Researcher: This site on acylphosphatase sets acidic side chains beside hydrophobic patches, where a helix meets strands. A binder must cover the greasy surface without leaving the charges short of partners. How can a nanobody do both?

The target sequence is: MIRQRVIVHGRVQAVGFRFSARVEAQRLGVSGWIKNRSDGAVEAEIEGEAAAVDAMLSWLDEGPPGADVTSMSTADLAPTGERGFRVVS

The starting nanobody is: EVQLVESGGGLVQPGGSLTLSCAASGFTSSSRPMAWYRQAPGKKRELVAGILPYGSTEYMDSVKGRFTISRDNAKNSVYLQMNSLRAEDTAVYYCATTNRHSFRRFDPDRDALWGQGTLVTVSS

A model of the two together, with the target as the first chain:
Amino acid sequence: MIRQRVIVHGRVQAVGFRFSARVEAQRLGVSGWIKNRSDGAVEAEIEGEAAAVDAMLSWLDEGPPGADVTSMSTADLAPTGERGFRVVS
Amino acid sequence: EVQLVESGGGLVQPGGSLTLSCAASGFTSSSRPMAWYRQAPGKKRELVAGILPYGSTEYMDSVKGRFTISRDNAKNSVYLQMNSLRAEDTAVYYCATTNRHSFRRFDPDRDALWGQGTLVTVSS
């Protein structure tokens, strides 16, 4: 299990980003959470098997239709055993 | 300063093998996608193989089953094992990285950091 903190920059709020991310996380078997930040970015923590995390990072870097991701940063975290993927306001 | 240095190119007969190495400095190679591209004279650079931060790999169809990309995190290095080499594999091979997290639809001229390249010649 691998856990990552992710900050996504660009035109990423008010484009359905968080809800699309939950759908993709469910398809990939990725747990964690996603929220909008006050600075306009989207922040997430994602946890899953290595291949699932690679795929989820690739998805987050592109975003849903209507998003324009300009950069993404990541940092390693210790896995927590969290289940499910939730949208946090 | 971020740098990529390729080595291991040379002259090899058809059916032969070579291992290319890419040493990264100024960043941790496991934190970004790493890839090998190649460019034959008069042709565009094309993706040969890529490796994502947690080990997922991708290969162009013509090298699948013959080439293997790998990463050694302790040496901050990426390798391309090339087997069953053919004349059409003759090219300058470039190591590349990107701040993106996908090899799909990224613009190699804008999105990639490149090494200087290493020449592979497959000839009898």
């Amino acid at each position: 299990m691998i856990r990552q903190r992710v900050i996504v920059h660009g035109r990423v709020q008010a484009v359905g980003f968080r809800f699309s991310a939950r759908v993709e996380a469910q398809r990939l078997g990725v747990s964690g959470w996603i929220k909008n930040r006050s600075d306009g970015a989207v922040e997430a923590e994602i946890e899953g098997e290595a291949a699932a995390v690679d795929a989820m990072l690739s998805w987050l870097d592109e975003g849903p239709p209507g998003a324009d991701v300009t950069s993404m940063s990541t940092a390693d975290l210790a896995p927590t055993g969290e289940r499910g993927f939730r949208v946090v306001s | 300063e971020v740098q990529l240095v390729e080595s291991g190119g040379g002259l090899v007969q058809p059916g032969g093998s070579l291992t290319l190495s890419c040493a990264a400095s100024g960043f941790t190679s496991s934190s970004r996608p790493m890839a090998w591209y190649r460019q034959a004279p008069g042709k565009k650079r094309e993706l040969v193989a890529g490796i994502l931060p947690y080990g997922s790999t991708e290969y162009m169809d013509s090298v699948k089953g013959r080439f293997t990309i790998s990463r050694d995190n302790a040496k901050n290095s990426v390798y391309l094992q090339m087997n069953s080499l053919r004349a059409e594999d003759t090219a300058v091979y470039y190591c590349a990285t990107t701040n993106r997290h996908s090899f799909r639809r990224f613009d190699p001229d804008r999105d990639a950091l490149w090494g200087q390249g290493t020449l592979v010649t497959v000839s009898s």

Modeller: All structures here are predicted, and effects on binding are computed from their interfaces, not measured. Numbering is sequential along each chain, not by an antibody scheme. The starting nanobody's CDR2 loop gathers around target Asp54, while CDR3 reaches target Asp61 and Glu62.

Researcher: Mutations are always in the binder. The first step changes Leu52 to Pro in CDR2 and Arg100 to Leu in CDR3. What happens?

Modeller: Leu52 rests against target Asp54, while Arg100 forms a salt bridge with target Asp61 and hydrogen bonds to its backbone. The variant scores far below the starting design, with no reliable pose. Leucine cannot replace the charge, and proline may distort the loop.

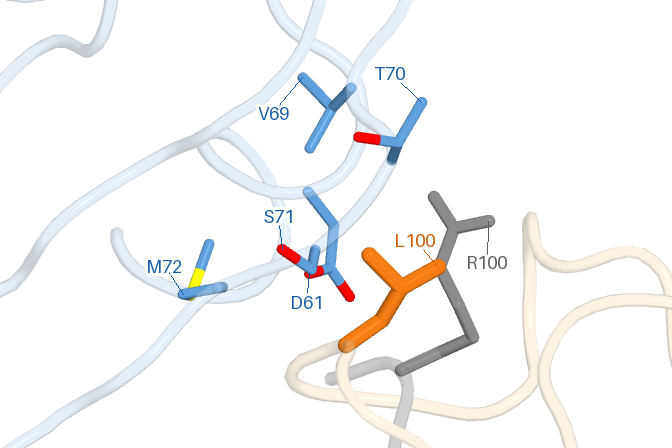
Arg100 to Leu near target Asp61 and Val69, with the old side chain gray, the new one orange and target residues blue. Throughout, dashed lines are the polar contacts of just the one model drawn; only those that persist from model to model count as bonds in the text.

Researcher: What about Gly55 to Glu with Arg100 to Met?

Modeller: Gly55 hydrogen bonds through its backbone to target Asp54, and Arg100 pairs with target Asp61. This is predicted to diminish binding greatly. No dependable complex emerges, plausibly because the binder becomes more negative opposite an acidic surface.

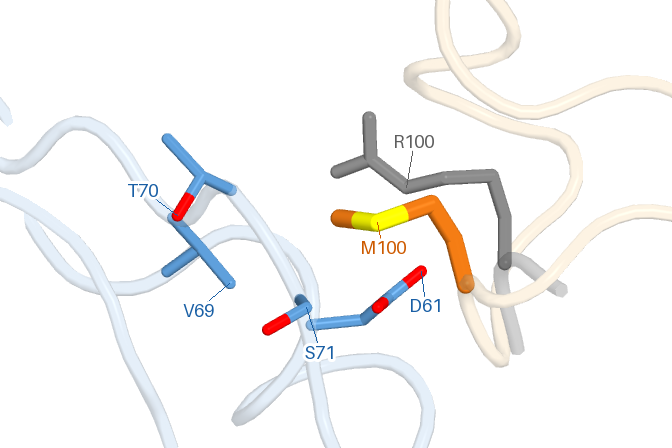
Arg100 to Met beside target Asp61 and Val69.

Researcher: And Leu52 to Arg with Ser56 to Arg?

Modeller: Both original residues touch target Asp54, the serine hydrogen bonding through backbone and hydroxyl. The pair is computed to be strongly unfavorable. The pose is uncertain, but arginines may be too bulky here despite their complementary charge.

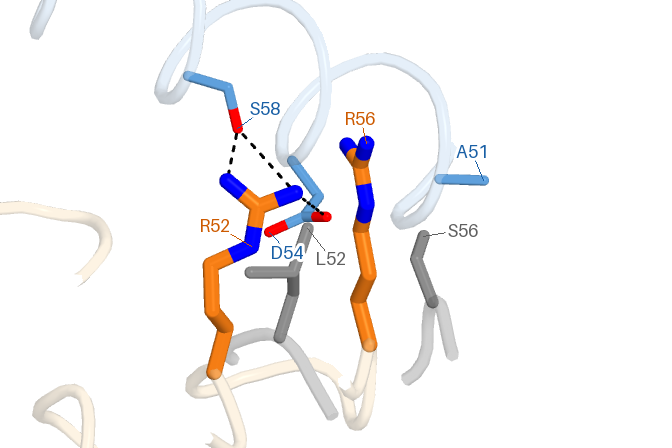
Leu52 to Arg and Ser56 to Arg around target Ala51, Asp54 and Ser58.

Researcher: How do Pro53 to Leu and His101 to Phe fare?

Modeller: Pro53 only grazes target Asp54. His101 lies against target Asp61 and Met72, its backbone bonding to target Ser58 and Asp61. This step is predicted to boost binding greatly and becomes the running best. Leu53 gains a backbone hydrogen bond to target Asp54, Phe101 extends its reach to target Leu57 and Thr74, and binder Ser102 takes over bonding to target Ser58. Leucine has the backbone NH that proline lacks, and phenylalanine suits a hydrophobic patch, so either or both may be responsible.

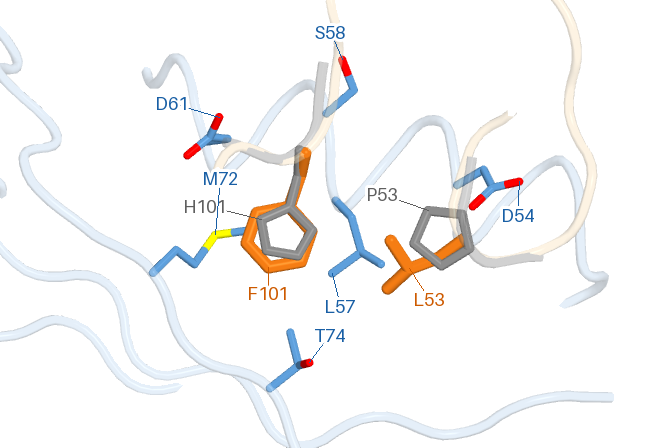
His101 to Phe and Pro53 to Leu with target Asp54, Leu57, Met72 and Thr74.

Researcher: Building on that, what of Leu53 to Tyr and Ser102 to Thr?

Modeller: These positions hold the new bonds to target Asp54 and Ser58. The variant scores below the running best. Both bonds survive, Thr102 leans on target Ser58 and Asp61, and binder Arg100 bonds to the backbone of target Val69, so the contacts don't explain the decline.

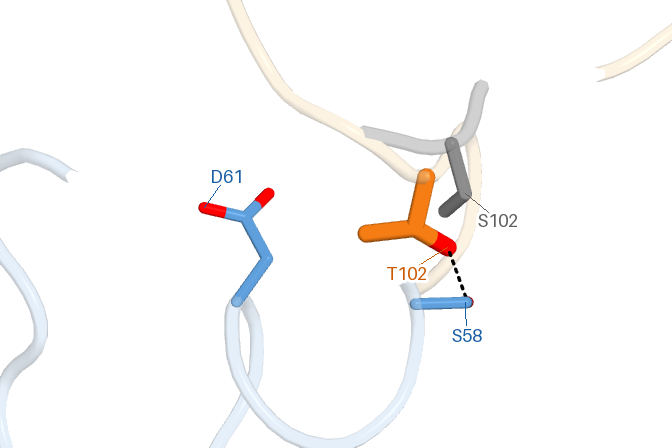
Ser102 to Thr beside target Ser58 and Asp61.

Researcher: What follows from Leu52 to Asn and Ser102 to Tyr?

Modeller: Leu52 contacts target Asp54, and Ser102 bonds to target Ser58. The combination is computed to be highly unfavorable and has no trustworthy pose. Lost packing or crowding by tyrosine could be the cause.

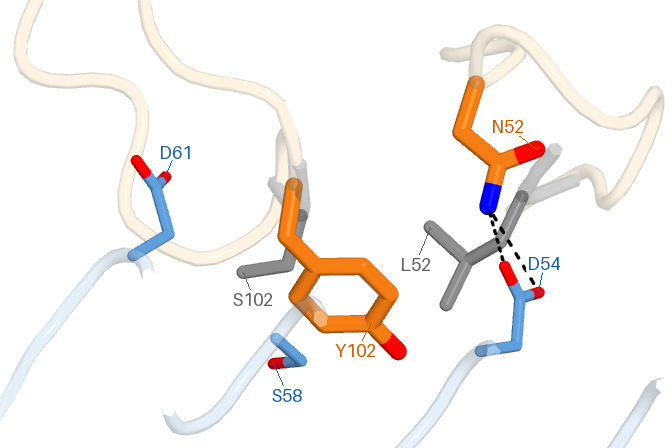
Ser102 to Tyr and Leu52 to Asn near target Asp54, Ser58 and Asp61.

Researcher: Suppose we take Ser56 to Lys and Phe101 to His?

Modeller: Ser56 bonds to target Asp54, while Phe101 covers the patch around target Leu57 and Met72. The result scores far below the running best, with its placement unresolved. Histidine probably covers that patch less well, and lysine cannot mimic a short hydroxyl.

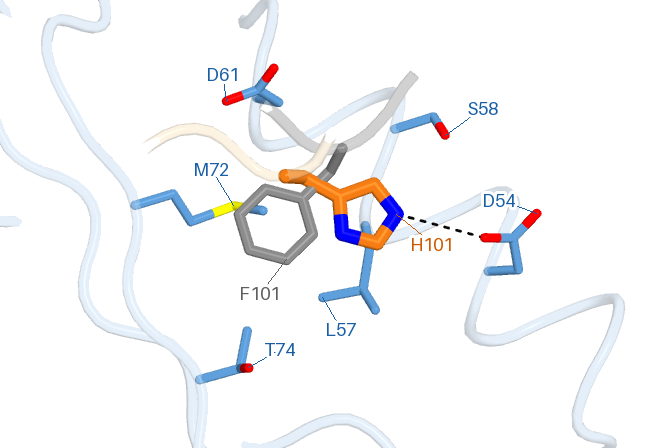
Phe101 to His facing target Leu57, Met72 and Thr74.

Researcher: And Arg100 to Lys with Phe101 to Ile?

Modeller: Arg100 grips target Asp61, next to the patch under Phe101. This is predicted to diminish binding sharply, and no convincing pose results. Charge and hydrophobicity are preserved, which suggests that shape matters too.

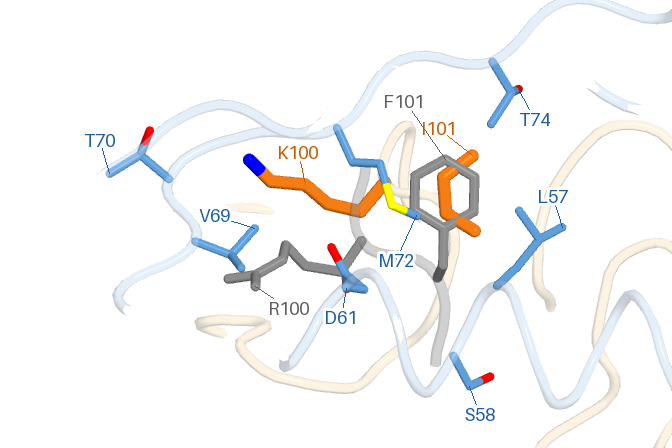
Phe101 to Ile and Arg100 to Lys with target Leu57, Asp61 and Met72.

Researcher: What if Arg100 to Lys comes with Ser56 to Asn?

Modeller: Arg100 and Ser56 engage target Asp61 and Asp54, respectively. The step is computed to be unfavorable. Lys100 keeps the salt bridge but loses the packing and the bond to the target backbone. Asn56 bonds to the backbone of target Ala51 but gives up the side-chain bond to target Asp54. Either loss could matter.

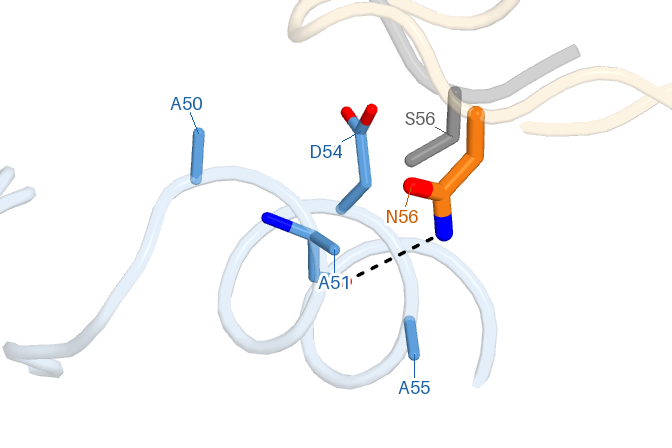
Ser56 to Asn beside target Ala51 and Asp54.

Researcher: How about Tyr54 to Asp and Ser56 to Phe?

Modeller: Binder Tyr54 nestles among target Ile2, Gln4, Ala50, Val53, Asp54 and Leu57, and Ser56 bonds to that same aspartate. The variant scores far below the running best and cannot be placed reliably. A carboxylate probably suits this largely nonpolar pocket poorly, and Phe56 has no hydroxyl to offer.

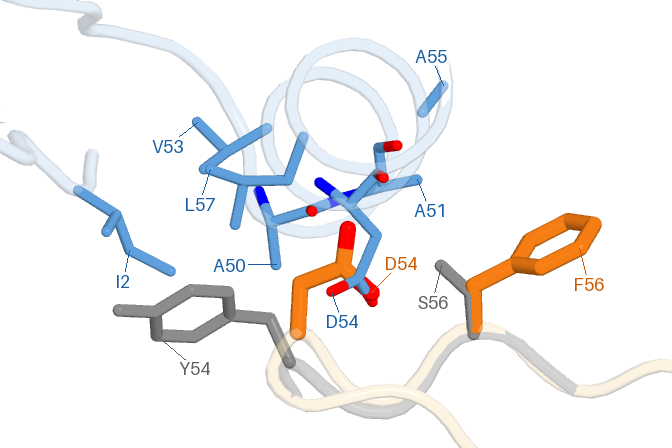
Tyr54 to Asp and Ser56 to Phe, laid onto the earlier design's pose, near target Ile2, Val53 and Asp54.

Researcher: What do Thr28 to Ser and Tyr54 to Phe do?

Modeller: Thr28, in CDR1, has no lasting contact with the target, while the Tyr54 hydroxyl bonds to target Gln4 and Asp76. The pair is predicted to boost binding, and both mutations join the running best. Phe54 loses those bonds but keeps the pocket contacts and its backbone bond to target Asp54. Perhaps the hydroxyl's bonds do not repay the cost of shedding water, though a contribution from Ser28 cannot be excluded.

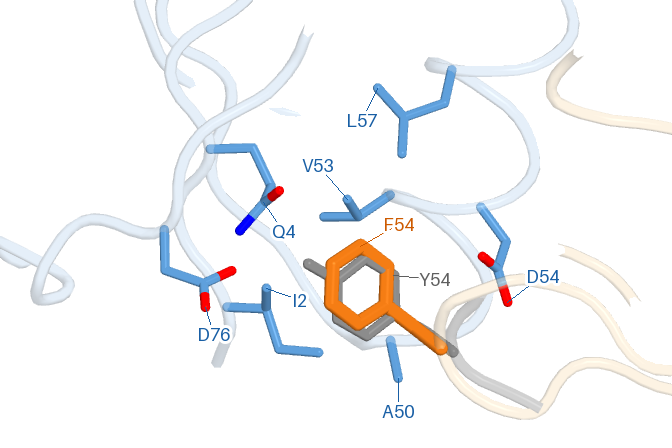
Tyr54 to Phe among target Ile2, Gln4, Leu57 and Asp76.

Researcher: From there, what about Leu52 to Asn and Phe101 to Ser?

Modeller: Leu52 sits against target Asp54, and Phe101 spans target Leu57, Asp61, Met72 and Thr74. The change is computed to be very unfavorable, leaving no credible pose. Smaller polar groups likely sacrifice packing in both loops.

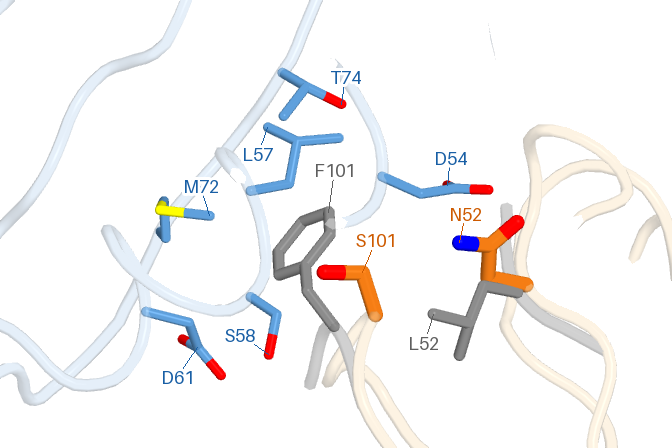
Phe101 to Ser and Leu52 to Asn, overlaid on the earlier design's pose, near target Asp54, Leu57 and Met72.

Researcher: And Gly55 to Val with Phe101 to Val?

Modeller: The Gly55 backbone bonds to target Asp54, and the Phe101 backbone to target Asp61. This scores far below the running best. Val55 keeps its bond and touches target Ala50 and Ala51, but binder Phe54 loses touch with that Ala50. Val101 loses its bond and its contact with target Thr74. Binder Ser102 releases target Ser58, although binder Arg105 gains bonds to the target backbone. Valine may be too large at one position and too small at the other.

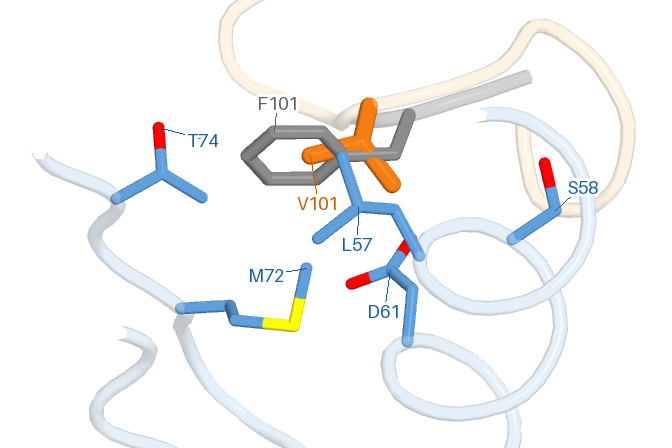
Phe101 to Val opposite target Leu57, Met72 and Thr74.

Researcher: What comes of Ser56 to Thr and Pro108 to Arg?

Modeller: Ser56 bonds to target Asp54, whereas Pro108 has no consistent target partner. The variant scores about level with the running best and is not kept. Thr56 makes the same contacts, presumably because it retains a hydroxyl, and Arg108 stays unengaged. Elsewhere, CDR3 gains some contacts and loses others.

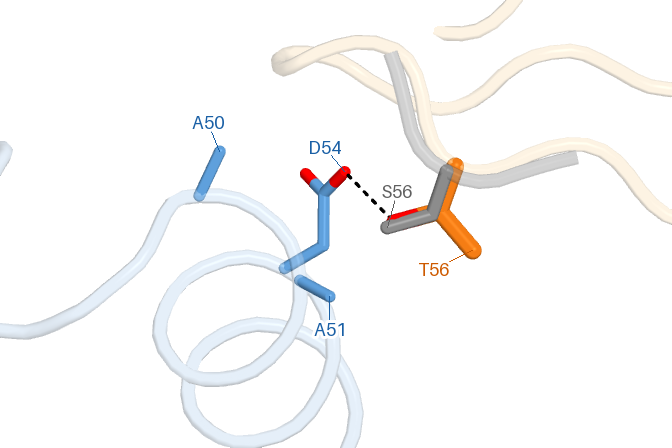
Ser56 to Thr near target Ala50, Ala51 and Asp54.

Researcher: How does Phe54 to Trp with Ser56 to Arg compare?

Modeller: Phe54 occupies the pocket, and Ser56 bonds to target Asp54 beside it. These mutations are predicted to diminish binding substantially. Trp54 loses target Val53 and Leu57, while Arg56 touches target Ala55 but lacks the side-chain bond to target Asp54. The larger ring may not seat as deeply, though its effect is not isolated.

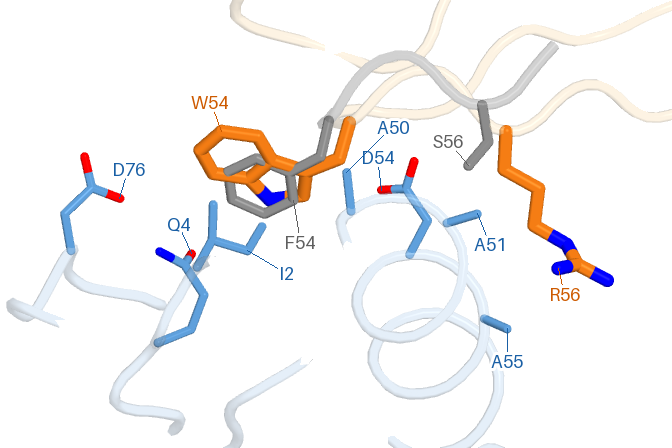
Phe54 to Trp and Ser56 to Arg with target Ile2, Gln4, Asp54 and Ala55.

Researcher: And Phe54 to Arg with Gly55 to Tyr?

Modeller: Both original backbones bond to target Asp54, with the Phe54 ring in the pocket. The outcome is computed to be severely unfavorable, and the pose is indeterminate. Burying a charge and crowding the glycine position are both plausible causes.

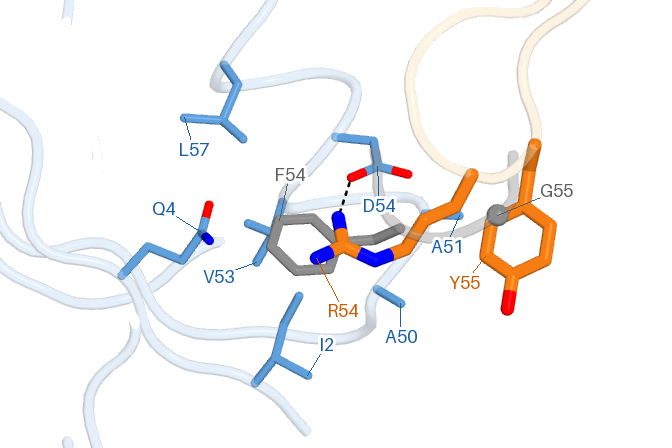
Phe54 to Arg and Gly55 to Tyr near target Ala50, Val53 and Asp54.

Researcher: What about Phe101 to Val with Arg105 to Asn?

Modeller: Phe101 covers its patch, and Arg105 forms a salt bridge with target Glu62. The variant scores below the running best. Val101 again misses target Thr74, and Asn105 trades the salt bridge for a bond to the backbone of target Asp61. Binder positions 100, 101 and 102 each lose hydrogen bonding, suggesting a looser loop.

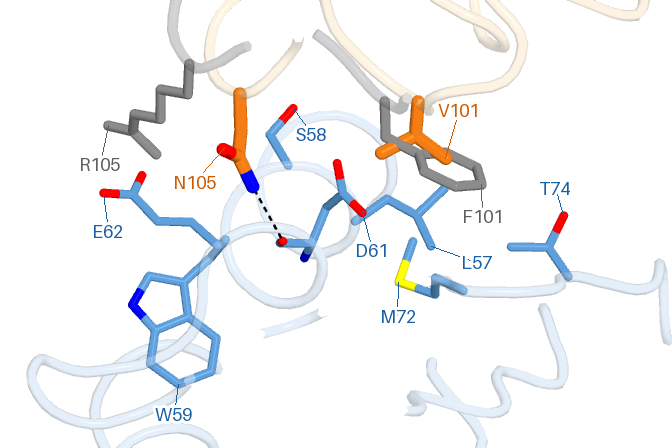
Phe101 to Val and Arg105 to Asn with target Asp61, Glu62 and Met72.

Researcher: How do Leu53 to Arg and Phe101 to Met fare?

Modeller: Leu53 bonds through its backbone to target Asp54, and Phe101 reaches across target Leu57, Asp61, Met72 and Thr74. Predicted binding is essentially unchanged, so the running best stands. Met101 keeps all but the Thr74 contact, while Arg53 retains the backbone bond and adds bonds to target Gln4 and Thr74. Methionine may substitute adequately, or arginine may offset a loss.

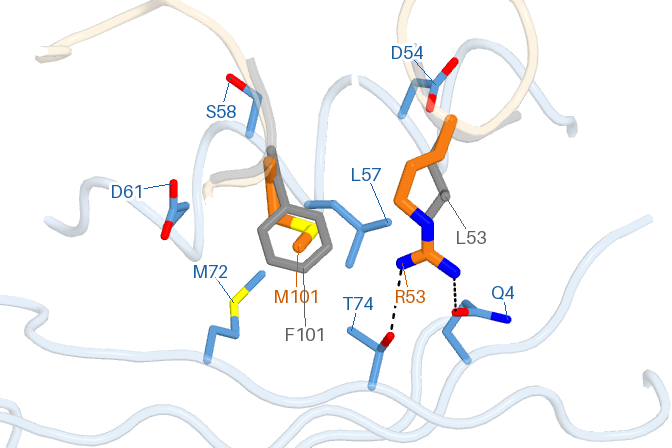
Phe101 to Met and Leu53 to Arg near target Gln4, Met72 and Thr74.

Researcher: Which design is best overall?

Modeller: The one carrying Thr28 to Ser, Pro53 to Leu, Tyr54 to Phe and His101 to Phe. It scores far above the start, with a confidently predicted interface.

Its sequence is: EVQLVESGGGLVQPGGSLTLSCAASGFSSSSRPMAWYRQAPGKKRELVAGILLFGSTEYMDSVKGRFTISRDNAKNSVYLQMNSLRAEDTAVYYCATTNRFSFRRFDPDRDALWGQGTLVTVSS

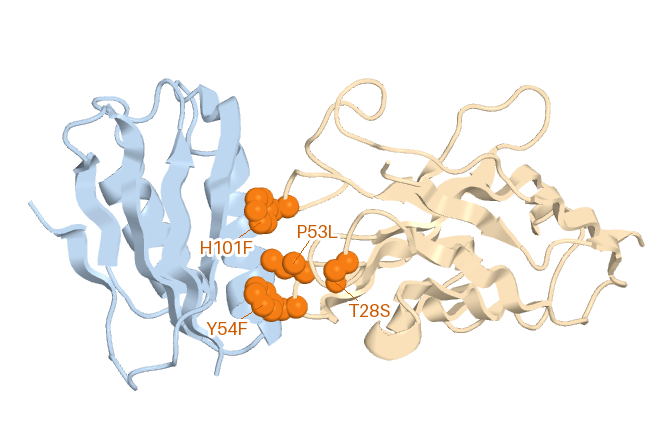
The whole final complex, with the target pale blue, the binder pale orange and side chains that differ from the start as orange spheres.

Researcher: So what does this target want from a binder?

Modeller: The predictions favor two hydrophobic anchors: binder Phe54 in the pocket by target Ile2, Val53 and Leu57, and binder Phe101, or possibly methionine, over target Leu57 and Met72. Around target Asp54, they favor backbone hydrogen bonds from binder positions 53 to 56, with leucine at 52, a backbone NH at 53, glycine at 55 and a small hydroxyl side chain at 56. In CDR3, they favor Arg100 and Arg105 opposite target Asp61 and Glu62, and Ser102 beside target Ser58.

Because the mutations come in pairs, individual preferences remain inferences. Still, the predictions argue against charged or oversized residues at binder position 54, bulk at 55 and 56, short or polar residues at 101, and giving up either arginine.